Biochemist: The target is a gp53-like domain-containing protein from Pseudomonas aeruginosa, possibly just one domain of it: CQSGVWQQLGAGDLAVFGDDGYTKLPSGLIIQWGSKAVSGAAVTTVPLPMCFPIRLFSATASLEIAGYAGNASERYISGSSNCSITFTTYNNIGRVAYMAIGY

The starting minibinder is: NRWQELMRAFRKMIKKPNPKEMREAIKAFLEMIEGMLEELEESEEDSEEAREDRRHLELMKEATKEMLELIERRMN

Modelled complex:
Amino acid sequence: CQSGVWQQLGAGDLAVFGDDGYTKLPSGLIIQWGSKAVSGAAVTTVPLPMCFPIRLFSATASLEIAGYAGNASERYISGSSNCSITFTTYNNIGRVAYMAIGY
Amino acid sequence: NRWQELMRAFRKMIKKPNPKEMREAIKAFLEMIEGMLEELEESEEDSEEAREDRRHLELMKEATKEMLELIERRMN
């Protein structure tokens, strides 16, 4: 029973726990997170776990490489919408992790 | 880099199995955000990137404080 603390903090449909998920906060802010495997030069669009009802305000991403910083580019995100984030990678192999905040 | 560290801390925080561990992880995450904001201010960098980073960190700070309040209420 790994139901996670997020289910304990909110109602069942207010949060989806897992490696990709979201949570809605009492203020109306929504935090979403996830990751995507990337290989080399690519433009990758990933659907968010849910669509922001109003808009995505801010997002960040980083390259997750086991045990090392690697050739990180702090600006992997090249586009976004209420429902998706687009990554542009150049010579990266690994997983790009993201976190998005909005309403 | 600091963003990779922040992202790893966030991912570990959301996977904590009980409220006590989650609360401590949220506090640590908040401290990391505050430290990154201090570093940004000390750098005196006034670029579009720096302003975007500050905006994101401020928003994360507000969201993280709200998460801490929620978990503390649930633990009482």

Structural biologist: Every structure and binding outcome here is a prediction from a modelled interface, not a measurement.

Biochemist: In the first round, will the target be bound less tightly after p.Arg55Glu + p.Arg74Glu?

Structural biologist: No, about equally tightly, by prediction. In the binder's third helix, position 55 loses a marginal contact with target Phe57. Glu74 gives up hydrogen bonds to the backbone of target Gln8 and Leu9 but still rests against Leu9, so those bonds seem dispensable. The starting design stays.

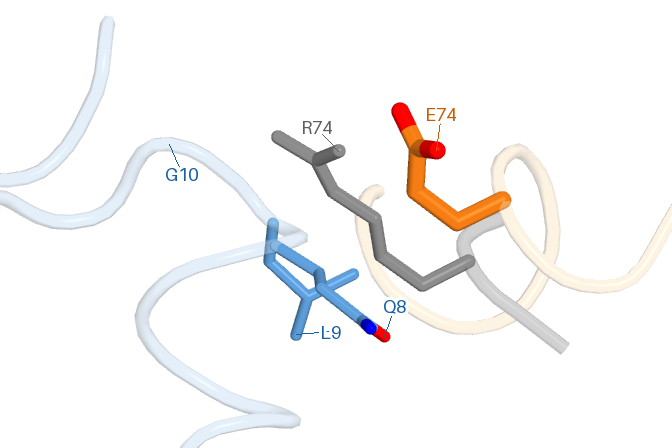
The p.Arg74Glu change near target Gln8 and Leu9, with the old side chain gray, the new one orange and target residues blue. Only one of the repeated predictions is pictured each time, with dashes for its possible hydrogen bonds; some don't hold up in repeat predictions, and the text doesn't count them.

Biochemist: Pick the word for predicted binding with p.Met7His + p.Asp53Asn: stronger or weaker?

Structural biologist: Much weaker, with no reliable pose. Met7, in the binder's first helix, lies against target Thr60, Ala61, Ala97, Tyr98 and Met99, while binder Asp53 has no steady contact. Polar histidine probably suits that largely nonpolar patch poorly, though the changes aren't separated.

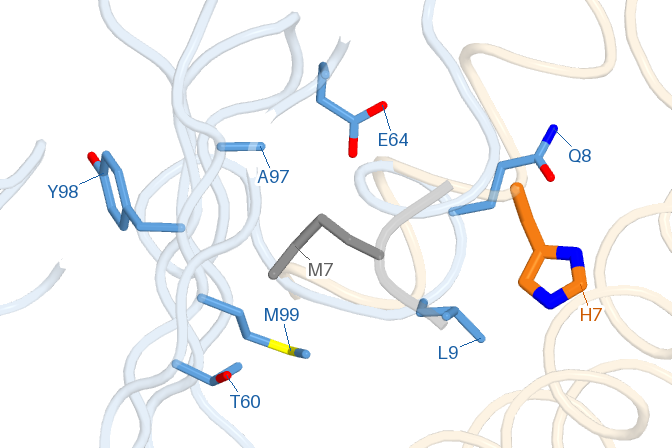
The p.Met7His change, laid onto the earlier pose, near target Thr60, Ala97, Tyr98 and Met99.

Biochemist: Is p.Phe10Ile expected to bind worse?

Structural biologist: Yes, far worse, and its placement is uncertain. The binder's Phe10 sits against Ile31, Trp33 and Met99 on the target's strands. Isoleucine is hydrophobic too, so the ring's size and flat shape probably matter.

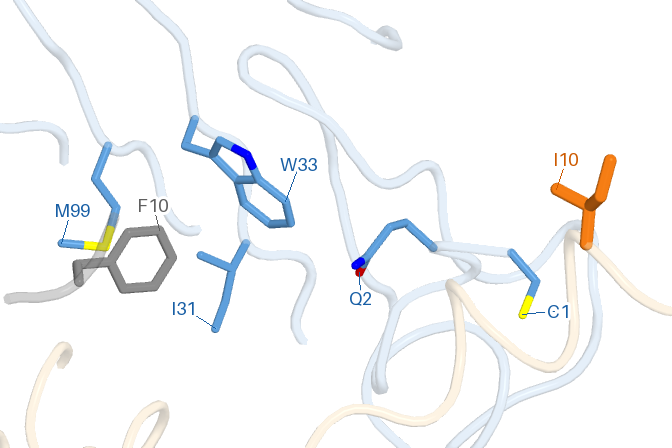
The p.Phe10Ile change, laid onto the earlier pose, near target Ile31, Trp33 and Met99.

Biochemist: Is the target predicted to be held less tightly after p.Gln4Lys + p.Glu66His?

Structural biologist: Yes, much less tightly, with no convincing pose. Binder Gln4 hydrogen-bonds to the backbone of target Leu63. Binder Glu66 lies along target Leu25, Pro26 and Ser27, hydrogen-bonding to the serine's side chain and backbone. Either loss could be responsible.

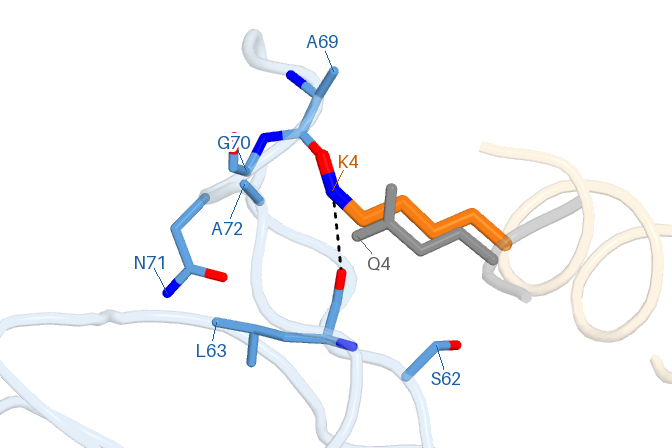
The p.Gln4Lys change near target Ser62, Leu63 and Ala69.

Biochemist: Stronger or weaker in the prediction for p.Arg23Lys?

Structural biologist: Neither; about equal. This second-helix position has no steady target contact with either residue, and the charge is conserved. The change isn't kept.

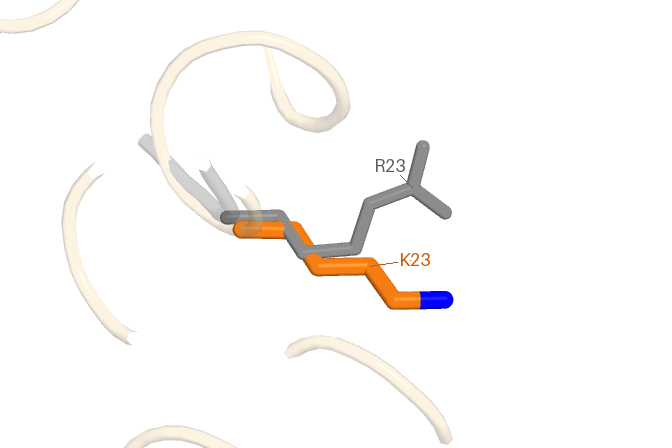
The p.Arg23Lys change, with no target residue close enough to be drawn.

Biochemist: Is p.Glu66Arg going to bind worse in the model?

Structural biologist: Yes, far worse, and no dependable pose emerges. This time binder position 66 changes alone. Glutamate can accept hydrogen bonds from target Ser27, whereas arginine is a longer, positively charged donor, so that loop appears to want an acceptor.

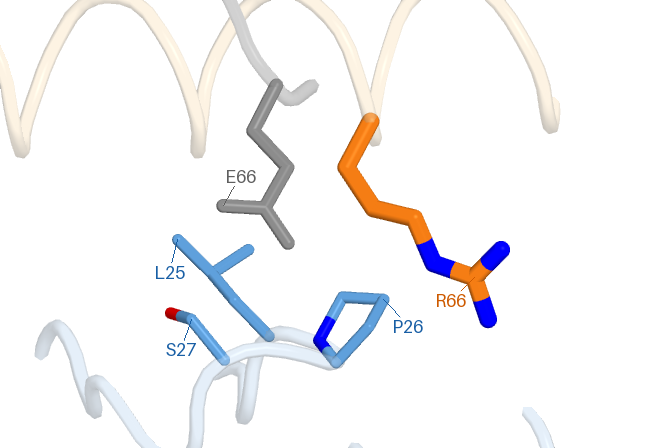
The p.Glu66Arg change beside target Leu25, Pro26 and Ser27.

Biochemist: Should we expect looser binding after p.Met67Asn?

Structural biologist: Yes, much looser; the binder has no settled position. Its Met67, in the third helix, touches target Trp6 and Ile31. Short, polar asparagine presumably cannot cover those hydrophobic side chains.

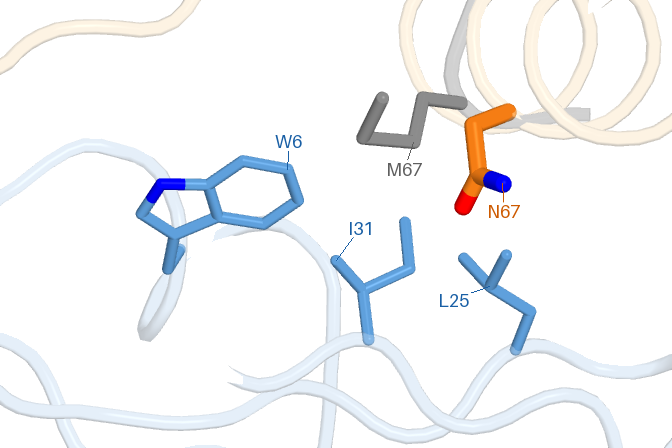
The p.Met67Asn change, laid onto the earlier pose, near target Trp6, Leu25 and Ile31.

Biochemist: Which word fits predicted binding for p.Gln4Trp + p.Phe10Met, stronger or weaker?

Structural biologist: Weaker, by a wide margin, without a trustworthy pose. Bulky tryptophan replaces the binder glutamine that bonds to target Leu63, and flexible methionine replaces the ring against target Trp33. The result fits a need for Phe10, but tryptophan may contribute.

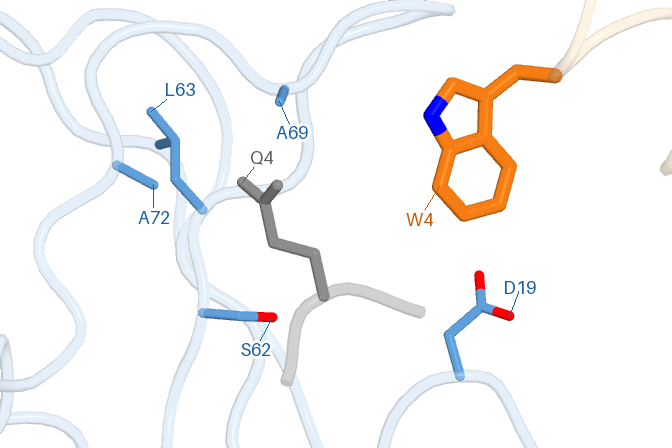
The p.Gln4Trp change, laid onto the earlier pose, near target Ser62, Leu63 and Ala69.

Biochemist: Is p.Ile71Arg predicted to bind worse?

Structural biologist: No, about equally. The binder's Ile71 touches target Leu9, while arginine finds no steady partner. That hydrophobic contact seems peripheral. The starting design remains the best design so far.

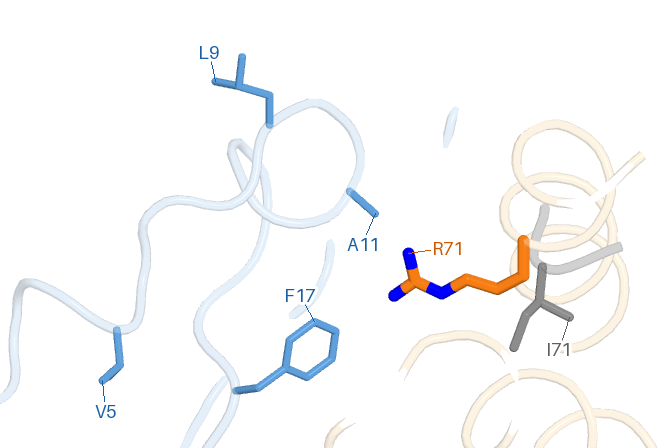
The p.Ile71Arg change near target Val5, Leu9 and Ala11.

Biochemist: Will the modelled grip be less tight after p.Phe10Tyr + p.Glu66Pro?

Structural biologist: Yes, less tight, and the pose shifts. Binder Tyr10 leaves the patch around target Trp33 and only grazes target Leu25, while binder Pro66 loses the Ser27 bonds. An added hydroxyl may suit the patch poorly, and proline can distort a helix, so either could be at fault.

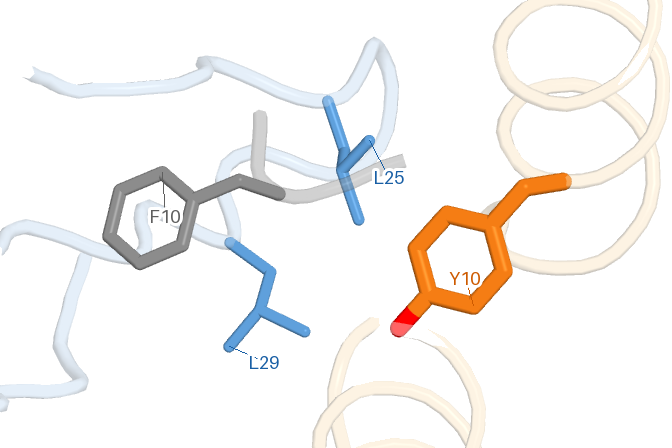
The p.Phe10Tyr change near target Leu25 and Leu29, with the old binder laid onto the new pose.

Biochemist: Is binding predicted to be stronger or weaker with p.Arg11Glu?

Structural biologist: Weaker. The binder's Arg11 forms a salt bridge with target Glu64, and glutamate has no steady contact. The pose moves, and binder Met7 and Phe10 lose some packing. Repulsion between like charges is a plausible cause.

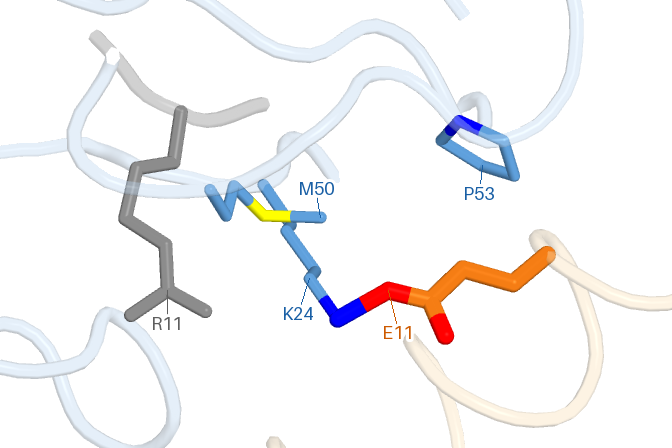
The p.Arg11Glu change near target Lys24, Met50 and Pro53, with the old binder laid onto the new pose.

Biochemist: Is p.Phe29Leu + p.His56Phe expected to bind worse?

Structural biologist: No, better. Binder position 29 loses only a faint contact with target Met99. In the third helix, Phe56 gives up histidine's hydrogen bond to target Ser58, keeps the packing along Ser58, Ala59 and Thr60, and reaches Met99 and Ile101. That added hydrophobic coverage may explain the gain, though neither change is tested alone. Both carry forward in the best design so far.

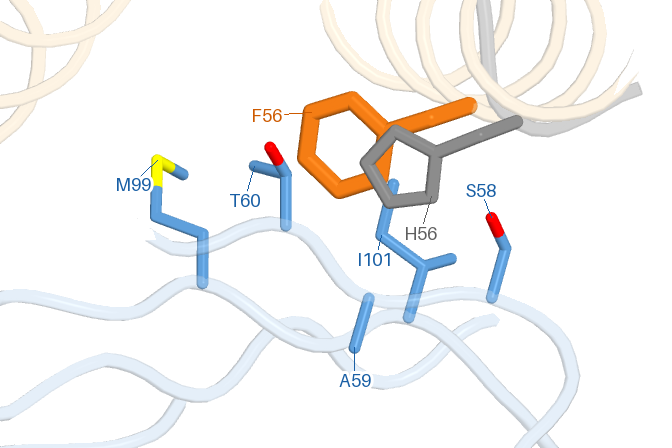
The p.His56Phe change against target Ser58, Ala59, Thr60, Met99 and Ile101.

Biochemist: On that background, is the target predicted to be bound less tightly after p.Phe10Arg + p.Leu59Ile?

Structural biologist: Yes, far less tightly, with no credible pose. Binder Leu59 touches target Phe57 and Ile101, and isoleucine is a mild substitute. Putting a charge against target Ile31, Trp33 and Met99 is the likelier problem.

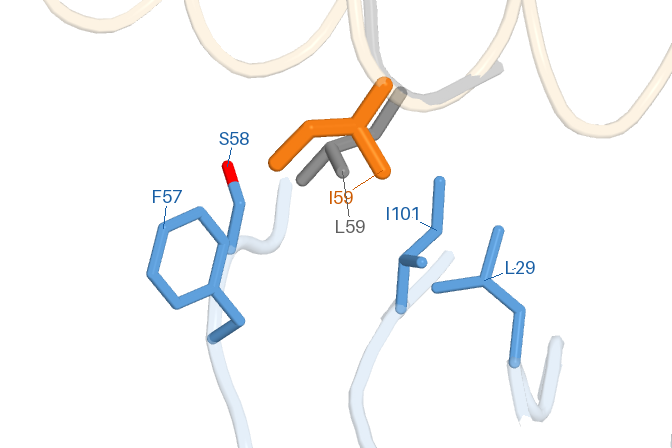
The p.Leu59Ile change, laid onto the earlier pose, near target Leu29, Phe57 and Ile101.

Biochemist: Stronger or weaker predicted binding for p.Arg11Tyr + p.Leu59Ile?

Structural biologist: Weaker. Like arginine in the best design so far, binder Tyr11 touches target Trp33 and hydrogen-bonds to the Gly34 backbone, but it cannot form the Glu64 salt bridge. Binder Ile59 keeps leucine's contacts and adds target Leu29. Either change could be costly, but isoleucine allows a pose here, pointing to Arg10 for the previous round's collapse.

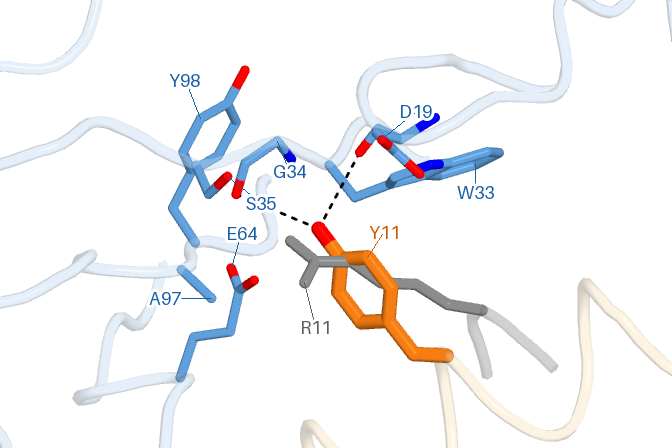
The p.Arg11Tyr change near target Trp33, Gly34 and Glu64.

Biochemist: Is p.Glu52Pro + p.Leu59Met going to bind worse in the model?

Structural biologist: No, about equally. Binder position 52 only brushes target Ser58 either way, and Met59 retains the contacts with target Phe57 and Ile101, apparently an adequate hydrophobic substitute. Neither change is kept.

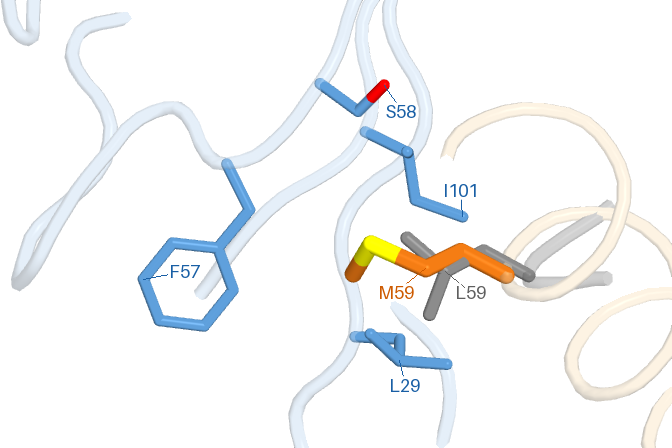
The p.Leu59Met change near target Phe57 and Ile101.

Biochemist: Do we expect the target to be bound less tightly after p.Trp3Met?

Structural biologist: No, more tightly. At the start of the binder's first helix, tryptophan touches target Thr60 and Ala72, while methionine touches only Thr60. Binder Arg11 also loses its Glu64 salt bridge, so that pairing isn't essential. These contacts don't explain the gain, though a slimmer side chain might let the helix settle better. This becomes the best design so far.

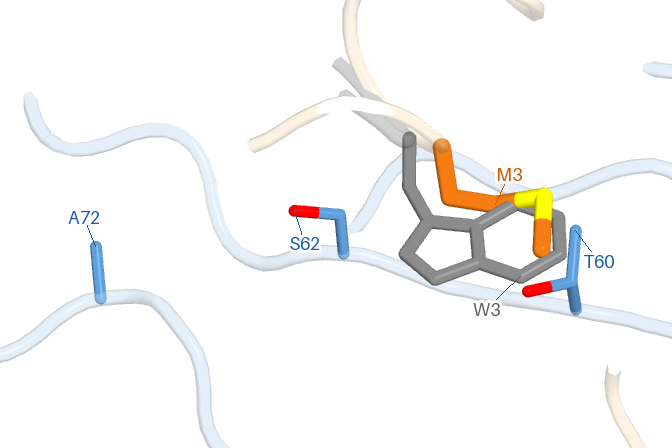
The p.Trp3Met change near target Thr60, Ser62 and Ala72.

Biochemist: Pick the word for predicted binding with p.Gln4Ser + p.Arg55Tyr: stronger or weaker?

Structural biologist: Neither; about equal. Binder Gln4 now lies against target Ser62 and Glu64, whereas serine just skims Ser62. Binder Tyr55 trades arginine's hydrogen bond to the target Phe57 backbone for packing on that residue. Both positions seem tolerant here, unless the effects cancel. Neither change carries forward.

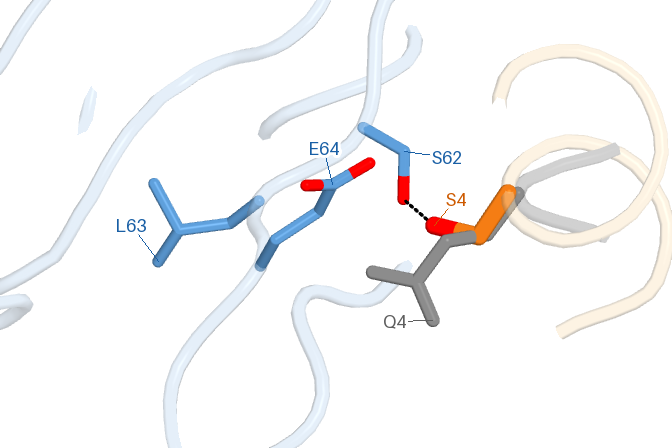
The p.Gln4Ser change near target Ser62, Leu63 and Glu64.

Biochemist: Which design is best overall?

Structural biologist: The one with p.Trp3Met + p.Phe29Leu + p.His56Phe, predicted to bind far better than the start, with a confidently modelled interface: NRMQELMRAFRKMIKKPNPKEMREAIKALLEMIEGMLEELEESEEDSEEAREDRRFLELMKEATKEMLELIERRMN

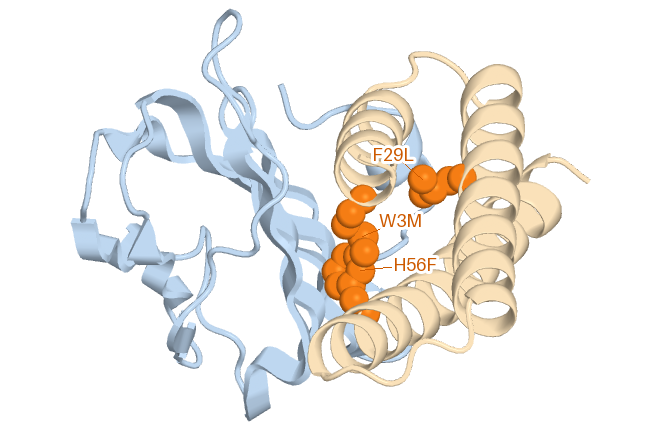
The final complex, with the target pale blue, the binder pale orange and side chains that differ from the start as orange spheres.

Biochemist: So what does this target want from a binder?

Structural biologist: The predictions favor hydrophobic coverage of its strands by the binder's first and third helices. That means Phe10 against target Ile31, Trp33 and Met99, Met7 against target Ala97 to Met99, and Met67 against target Trp6. They favor methionine over tryptophan at binder position 3, probably phenylalanine at 56 to reach target Met99 and Ile101, and leucine or methionine at 59.

Among polar binder residues, they favor Glu66, bonded to target Ser27, and Arg11, beside target Trp33 and Gly34. In the final model, binder Arg8 pairs with target Glu64, and binder Glu52 and Asp53 with target Arg75, though no round isolates those pairs. Binder positions 23, 55, 71 and 74 look forgiving.

The predictions argue against replacing Phe10, putting polar side chains at 67 and probably 7, or reversing the charge at 11 or 66.